The target is a peptidyl-prolyl cis-trans isomerase.

Target sequence: MTLTPDGLYYHDLALGTGEEAQLNDRVTIHYNGWHPDGTLFDSSVALEEPIQFVLGVREVILGWEVGIRGMKVGGRRILVIPPKLGYGSRGLPGVVPRNATLVFEVRLLDVRDQVLQSYRR

Starting nanobody, numbered sequentially rather than by an antibody scheme: QVQLVESGGGLVQAGGSLRLSCAASGSDVRYGSMGWYRQAPGKQRELVATIDFDDGTAYADSVKGRFTISRDNAKNTVYLQMNSLKPEDTAVYYCRHLVLGEGRLRDYWGQGTQVTVSS

Computed backbone of the complex, before any changes:
Amino acid sequence: MTLTPDGLYYHDLALGTGEEAQLNDRVTIHYNGWHPDGTLFDSSVALEEPIQFVLGVREVILGWEVGIRGMKVGGRRILVIPPKLGYGSRGLPGVVPRNATLVFEVRLLDVRDQVLQSYRR
Amino acid sequence: QVQLVESGGGLVQAGGSLRLSCAASGSDVRYGSMGWYRQAPGKQRELVATIDFDDGTAYADSVKGRFTISRDNAKNTVYLQMNSLKPEDTAVYYCRHLVLGEGRLRDYWGQGTQVTVSS
Repeated sequence: MTLTPDGLYYHDLALGTGEEAQLNDRVTIHYNGWHPDGTLFDSSVALEEPIQFVLGVREVILGWEVGIRGMKVGGRRILVIPPKLGYGSRGLPGVVPRNATLVFEVRLLDVRDQVLQSYRR
Repeated sequence: QVQLVESGGGLVQAGGSLRLSCAASGSDVRYGSMGWYRQAPGKQRELVATIDFDDGTAYADSVKGRFTISRDNAKNTVYLQMNSLKPEDTAVYYCRHLVLGEGRLRDYWGQGTQVTVSS
């Protein structure tokens, strides 16, 4: 596992060969999410419904933004997300406990460059 | 069941203002992200503004300084205040809610509200 300065651990299961995901790109992913005990709590794969969002503009948890940035299309990556990069001390009632560490497998399916679009935080 | 209902669109002269509302039911706007997208005829849908669960915001450069996203947790509603409107802002505006629930990340969209800015 590689540790980022932000406190994210990641491991590439497969390196992609396609377009690299960068800030402000529209990305499409499949993912599975587990609690540390191995319980699946979230999956786009089970329903065959990938999710699309703009990277780096607060649509998803920070752990995904940090962990998906720099992946290439066709890649698969495990993310171990500490609470501060996930749902924090609040959690998500009924779904994610307070101060939860979360594990995701992310598969990057597509990247759309939004060169004419940029965003400010 | 989650529903998002946009309102507040309409016809306005350039330079005018509108406030869009997105009333959510079946999901708490505090959890996950809320955002506004727009789609003009013949163009791709584009993200305009977002607000996350920590009240962090992001805006498209094309609307910076003119649009403000906000959230009223008591009304379970998200707003887009649009000032100094331009004809280029003419589009259908959609509310999006992206939230983890029921064993998957859920992606909810409203029906859209038309904004037309005349010159």

Every structure and every effect on binding described here is computed, not measured.

## Round 1: D52L+D54M

If the starting nanobody is given D52L+D54M, it is predicted to bind far less strongly, so the baseline stays. In CDR2, Asp52 forms a salt bridge with target Arg58, and Asp54 with target Arg90. The variant cannot be placed reliably on the target. Replacing charge partners with hydrophobic side chains is a likely cause, though neither mutation is tested alone.

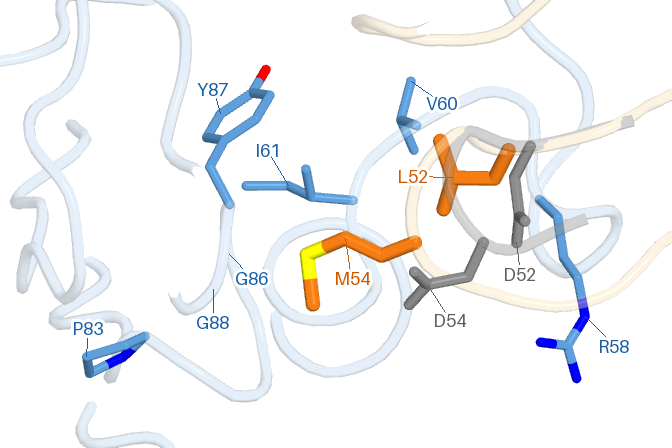
D52L+D54M near target Arg58, Ile61 and Tyr87, with old side chains gray, new ones orange and target residues blue. These views use one predicted model apiece and draw its polar contacts as dashes; the text counts only contacts that most of the models share.

## Round 2: Y59F+R104I

The takeaway for Y59F+R104I is that predicted binding holds steady, and the pair is not kept. Binder position 59 still hydrogen-bonds to target Arg120, backbone to backbone, without the tyrosine hydroxyl. In CDR3, Ile104 keeps the backbone bond to target Asp42 but loses arginine's packing against target Leu47. Main-chain bonds can survive a change of side chain, which may explain the tolerance.

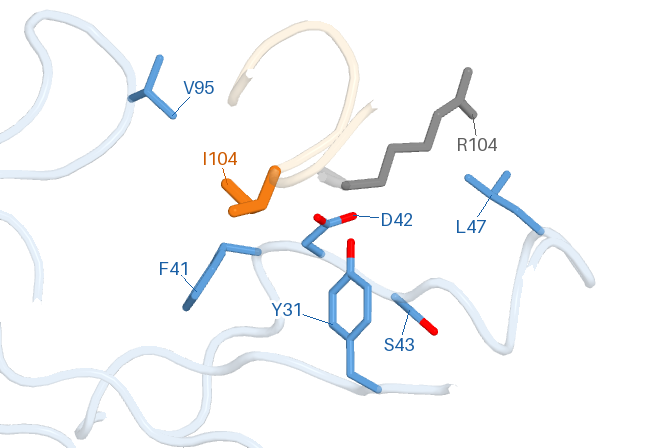
R104I beside target Asp42, Ser43 and Leu47.

## Round 3: A58T+G101E

Judged against the baseline, the A58T+G101E variant's modelled hold is looser, and it is dropped. In CDR2, Thr58 retains alanine's contact with target Val57 and adds a hydrogen bond to its backbone. In CDR3, Gly101 grazes target Val95, whereas Glu101 finds no lasting partner. Binder Phe53 also loses its backbone bond to target Arg90. Either mutation could be responsible.

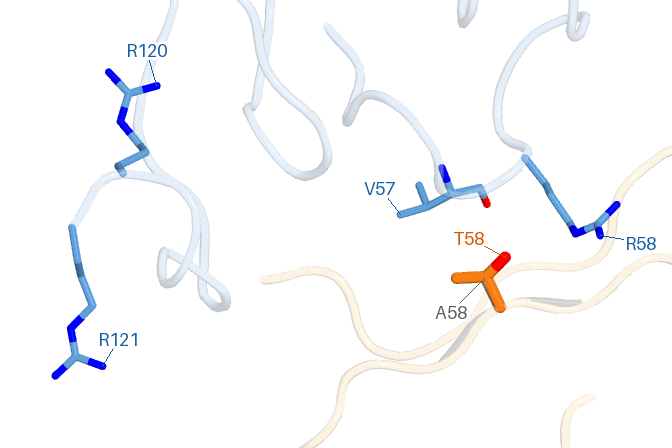
A58T beside target Val57 and Arg58.

## Round 4: D54N+A58N

With D54N+A58N, the nanobody is expected to bind more strongly, and this becomes the baseline. Asn54 gives up the salt bridge to target Arg90 and lies lightly against the stretch from Pro83 to Gly88. Asn58 reaches target Arg58 as well as Val57.

The pose shifts: framework Tyr37 leaves target Glu59 and joins binder Arg45 against target Tyr119, while binder Phe53 meets target Ile61. The gain may come from this reseating, and belongs to the two mutations together.

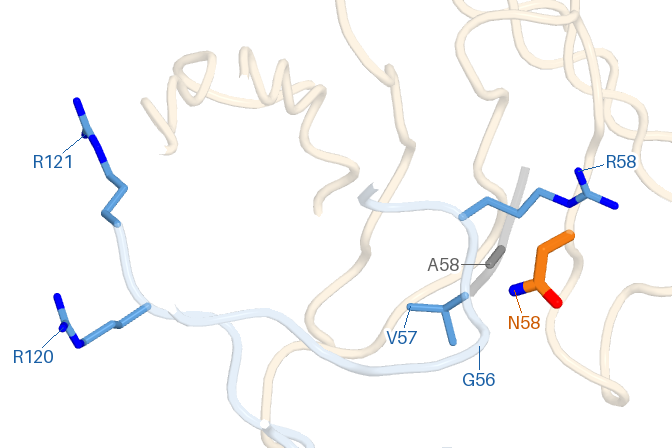
A58N with target Gly56, Val57 and Arg58.

## Round 5: L105F

For L105F, the takeaway is that computed binding deteriorates sharply, so leucine stays. This CDR3 side chain rests on target strand residues Ile51 and Phe53, while its replacement reaches only Ile51. Binder Glu102 also loses its backbone bond to target Asp42. A flat ring seems to fit this hydrophobic patch less well than a branched chain.

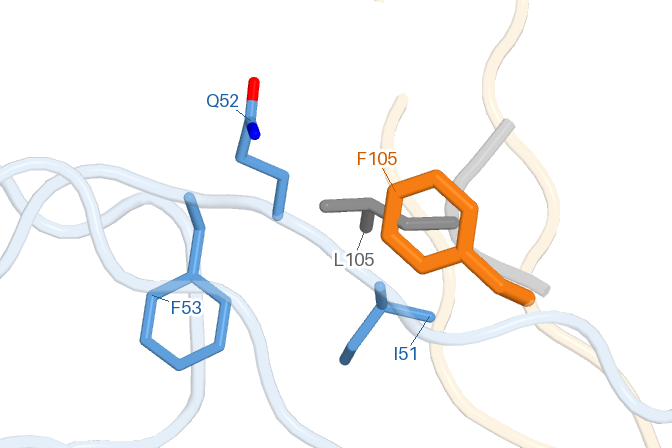
L105F against target Ile51, Gln52 and Phe53.

## Round 6: Y31F+G56F

Against the baseline, Y31F+G56F has a far looser predicted hold and is discarded. In CDR1, Phe31 lies on target Leu92 and Pro93 just as tyrosine does. In CDR2, Phe56 turns glycine's glancing contact with target Arg58 into packing. These contacts do not explain the loss; the missing hydroxyl or the lost flexibility of glycine might.

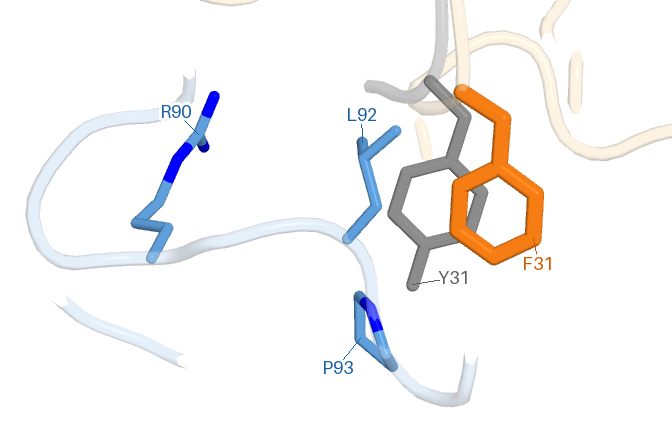
Y31F near target Arg90, Leu92 and Pro93.

## Round 7: N58S

If the baseline takes N58S, it is predicted to bind far less strongly, and Asn58 remains. Serine still touches target Val57 and Arg58, but framework Arg45 and Leu47 both come away from target Tyr119. In this background, the cost may lie in how the framework sits more than at the mutated site.

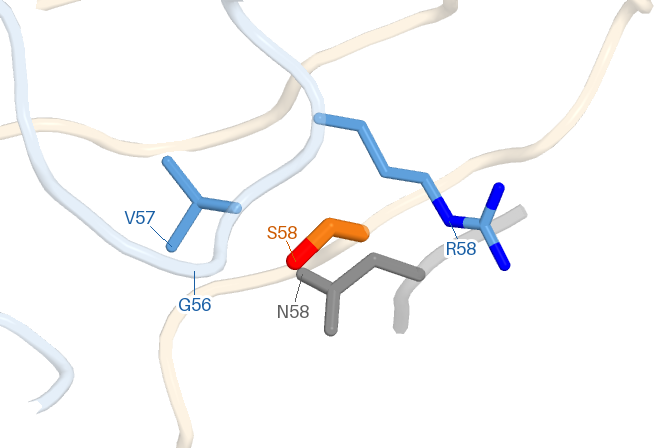
N58S beside target Gly56, Val57 and Arg58.

## Round 8: N54S+L105D

The upshot of N54S+L105D is that modelled binding deteriorates, and neither is kept. Ser54 loses asparagine's light touch around target Gly86, and Asp105 abandons target Ile51 and Phe53. The pose moves, taking framework packing off target Tyr119. A carboxylate is a poor match for a hydrophobic patch, although its share of the loss is not isolated.

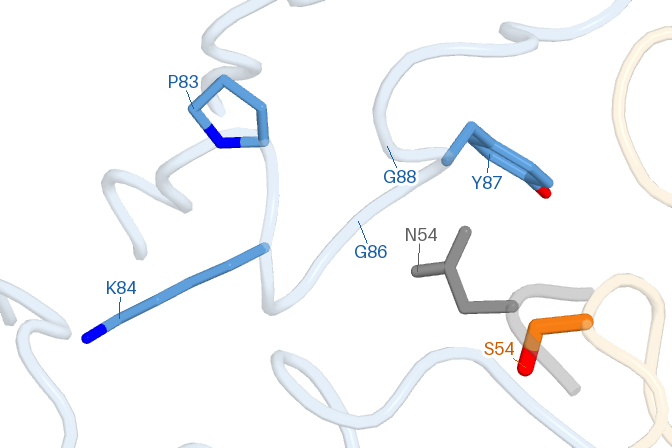
N54S near target Pro83, Gly86 and Tyr87.

## Round 9: G101S

Compared with the baseline, G101S has a looser computed hold and is set aside. Glycine brushes target Tyr31 and Asp42, while serine makes no stable contact. Neighbouring binder Leu100 moves from target Tyr31 to Phe41 and Asp42, and framework Arg45 and Leu47 leave target Tyr119. Serine appears to act indirectly, by changing how the loop and framework settle.

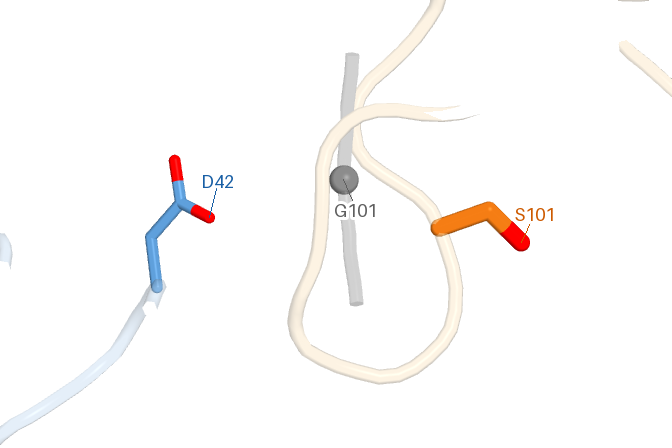
G101S beside target Asp42.

## Round 10: L105W

Given L105W, the nanobody is expected to bind less strongly, so the baseline stands. Like phenylalanine, tryptophan keeps target Ile51 but loses target Phe53, and the backbone bond from binder Glu102 to target Asp42 goes again. This supports the idea that shape matters more here than hydrophobic bulk.

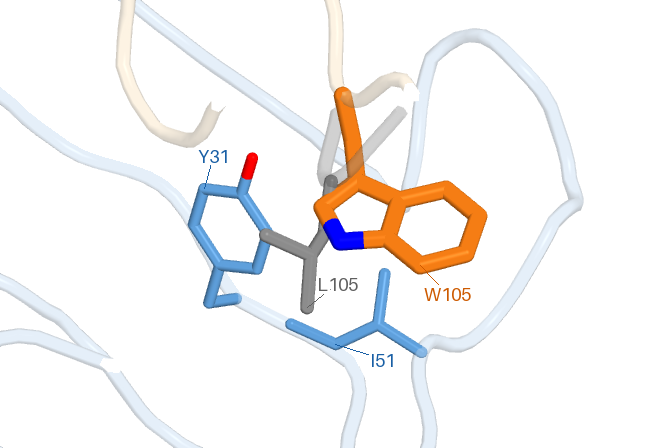
L105W near target Tyr31 and Ile51, with the old binder laid onto the new pose.

## Round 11: F53W+N54T

The takeaway for F53W+N54T is that predicted binding is about unchanged, and the pair is not adopted. Binder Trp53 reproduces phenylalanine's packing on target Val60, Ile61 and Tyr87, along with its backbone bond to Arg90. Thr54 skims target Arg58 instead of the stretch around Gly86. The larger ring finds no new partner, which may be why nothing is gained.

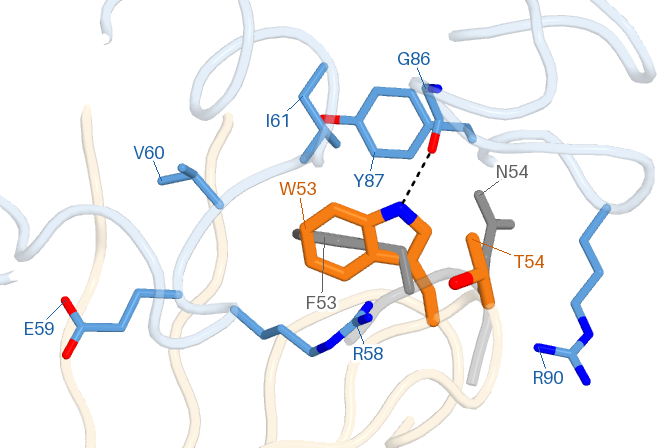
F53W+N54T among target Arg58, Val60, Ile61, Tyr87 and Arg90.

## Round 12: G103Q

Judged against the baseline, G103Q has a far looser modelled hold, and glycine stays. The backbone of CDR3 Gly103 bonds to target Asp42, whereas that of Gln103 pairs with target Ser43. The pose shifts, and binder Leu100 loses target Tyr31 and Trp64. Glycine probably permits a loop shape that serves both Asp42 and these aromatic residues.

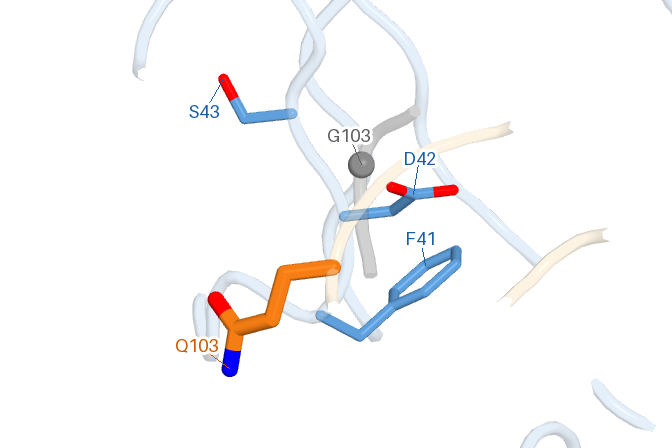
G103Q near target Phe41, Asp42 and Ser43, with the old binder laid onto the new pose.

## Round 13: E102R

If the nanobody carries E102R, it is predicted to bind more strongly, and the mutation joins the baseline. This CDR3 position keeps its backbone bond to target Asp42. Replacing a negative charge with a positive one near that aspartate plausibly helps, although no salt bridge appears. Elsewhere, binder Ser33 switches its hydrogen bond from the backbone of target Glu59 to that of Arg58. Binder Tyr37 regains a bond to Glu59, but it does so in several losing variants too.

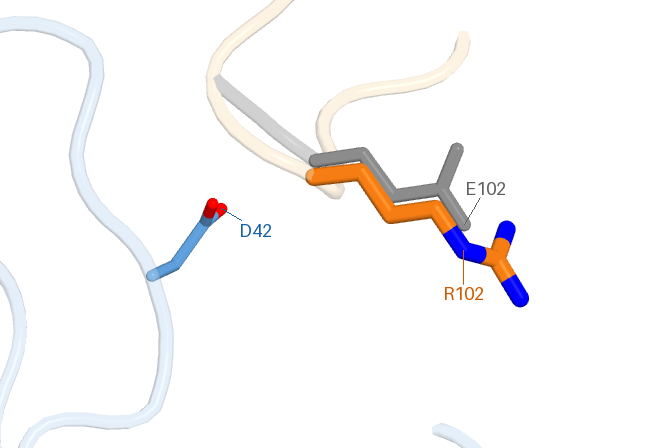
E102R beside target Asp42.

## Round 14: F53I+G101R+R106Y

For F53I+G101R+R106Y, the upshot is that computed binding improves, and all three are carried forward. Binder Ile53 preserves phenylalanine's contacts with target Ile61 and Tyr87 and its backbone bond to Arg90, so a ring seems unnecessary. Arg101 only grazes target Asp42, much as glycine does, and position 106 has no consistent partner before or after. The contacts leave the gain unexplained.

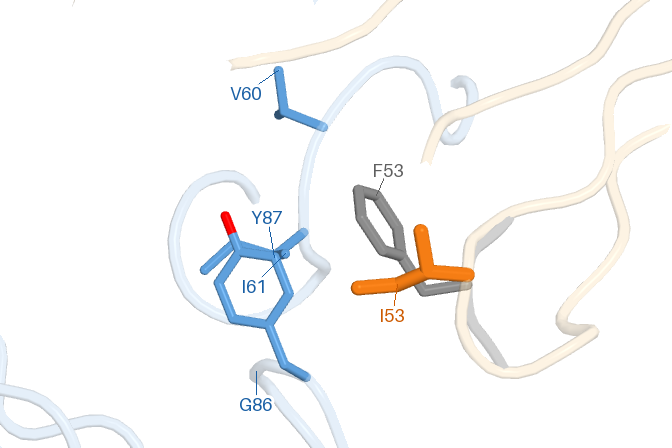
F53I near target Val60, Ile61 and Tyr87.

## Round 15: D55N+N58Q+Y108S

Relative to the new baseline, D55N+N58Q+Y108S has a far looser predicted hold and is dropped. Beforehand, binder Asp55 sits at the edge of target Arg90, Asn58 rests on target Val57 and Arg58, and Tyr108 has no regular target contact. The variant yields no trustworthy pose. Lost charge, a longer amide or altered support for CDR3 could each contribute.

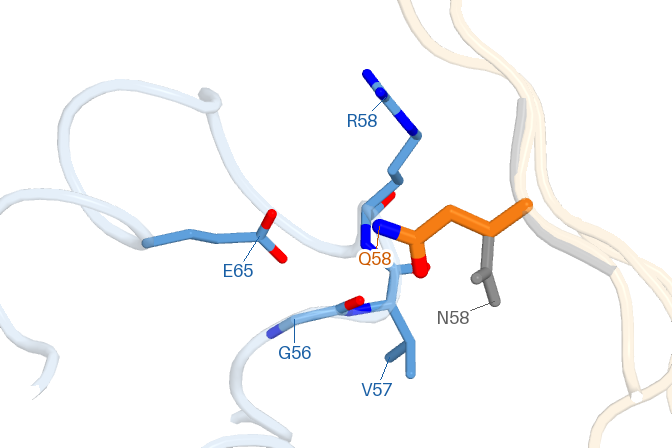
N58Q near target Val57, Arg58 and Glu65, with the variant laid onto the earlier design's pose.

## Round 16: N58S

If N58S is made on the present baseline, the nanobody is expected to bind about as strongly, and Asn58 is retained. Serine keeps target Arg58 but loses Val57, while binder Asp55 gains a salt bridge to target Arg90. Framework Leu47 again leaves target Tyr119, but this time Arg45 does not. The new bridge or the surviving framework contact may explain why a mutation so costly in round 7 is now tolerated.

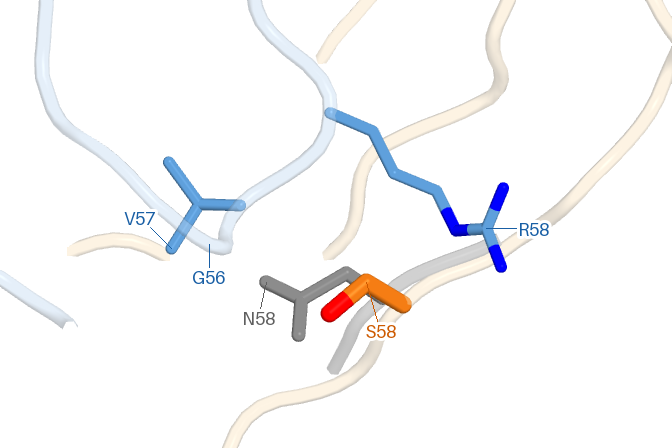
N58S with target Gly56, Val57 and Arg58.

## Round 17: R104S

The takeaway for R104S is that modelled binding deteriorates, so arginine stays. Binder Arg104 lies against target Leu47 and forms a salt bridge with target Glu49; serine merely brushes target Tyr31, Leu47 and Ile51. Both reach and charge probably count. Isoleucine's apparent tolerance in round 2 fits this reading, since the starting pose has no Glu49 bridge to lose.

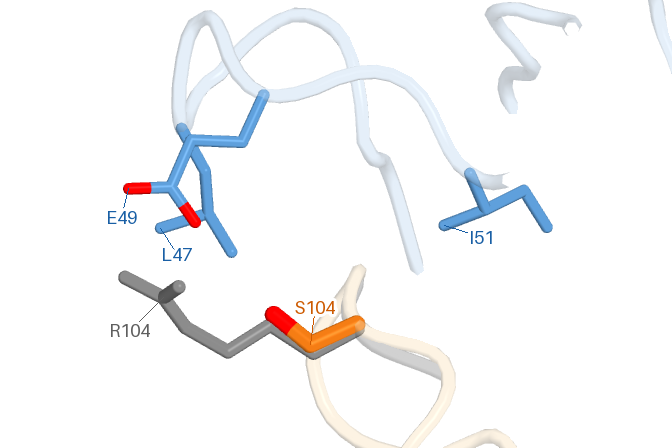
R104S beside target Leu47, Glu49 and Ile51.

## Round 18: R30H+Y31F+D52Q

Set against the baseline, R30H+Y31F+D52Q has a far looser computed hold and is discarded. In the baseline, binder Arg30 and Tyr31 lean on target Arg90, Tyr31 also covers Leu92 and Pro93, and binder Asp52 pairs with target Arg58. No dependable pose emerges for the variant. Losing the Asp52 charge echoes round 1 and Y31F echoes round 6, making both suspects without isolating either.

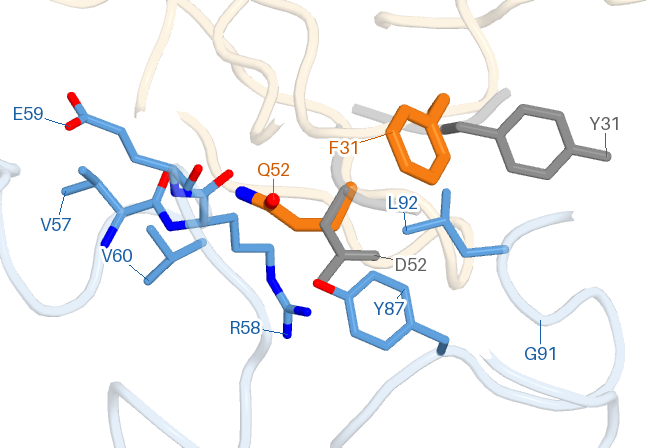
Y31F+D52Q near target Arg58, Tyr87 and Leu92, with the variant laid onto the earlier design's pose.

## Round 19: R101G

With R101G, the nanobody is predicted to bind about as strongly, and the baseline keeps Arg101. Either residue makes only marginal contact with target Asp42. This reversal suggests that the gain in round 14 owes more to F53I, R106Y or both.

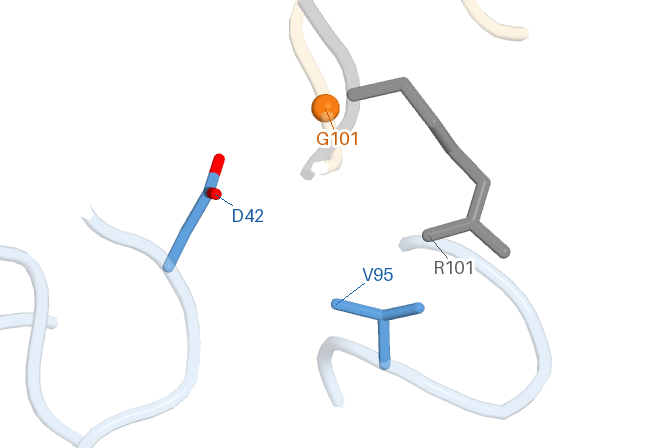
R101G near target Asp42 and Val95.

## The best design and what the target favors

The best design is the one from round 14, carrying F53I+D54N+A58N+G101R+E102R+R106Y. It is predicted to bind far better than the starting nanobody, and its interface is modelled with confidence.

Final sequence: QVQLVESGGGLVQAGGSLRLSCAASGSDVRYGSMGWYRQAPGKQRELVATIDINDGTNYADSVKGRFTISRDNAKNTVYLQMNSLKPEDTAVYYCRHLVLRRGRLYDYWGQGTQVTVSS

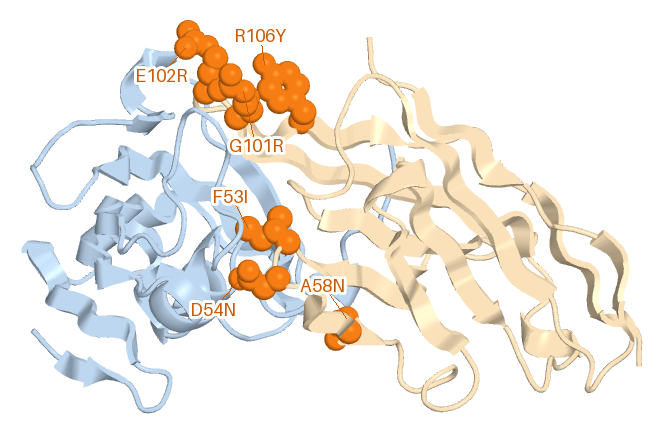
The whole final complex, with the target pale blue, the binder pale orange and side chains that differ from the start as orange spheres.

In CDR2, the predictions favor an acidic residue at 52 facing target Arg58 and a hydrophobic one at 53 against target Ile61 and Tyr87, where isoleucine suffices. Asparagines at 54 and 58 help as a pair, though the need for Asn58 depends on the surrounding sequence. The favored pose also sets CDR1 Tyr31 on target Leu92 and Pro93, and framework Tyr37, Arg45 and Leu47 around target Tyr119.

In CDR3, the predictions favor arginine over glutamate at 102 near target Asp42, glycine at 103, a long basic side chain at 104 for target Leu47 and Glu49, and leucine at 105 across target Ile51 and Phe53. Binder Arg96 pairs with target Glu59, and Leu100 rests on target Tyr31 and Trp64, though neither position is varied.

The predictions argue against aromatic residues at binder position 105, and probably an acid there too, as well as serine at 101 or 104 and glutamine at 103. Replacing binder Asp52 or Tyr31 also looks risky, although that evidence comes only from combined mutations.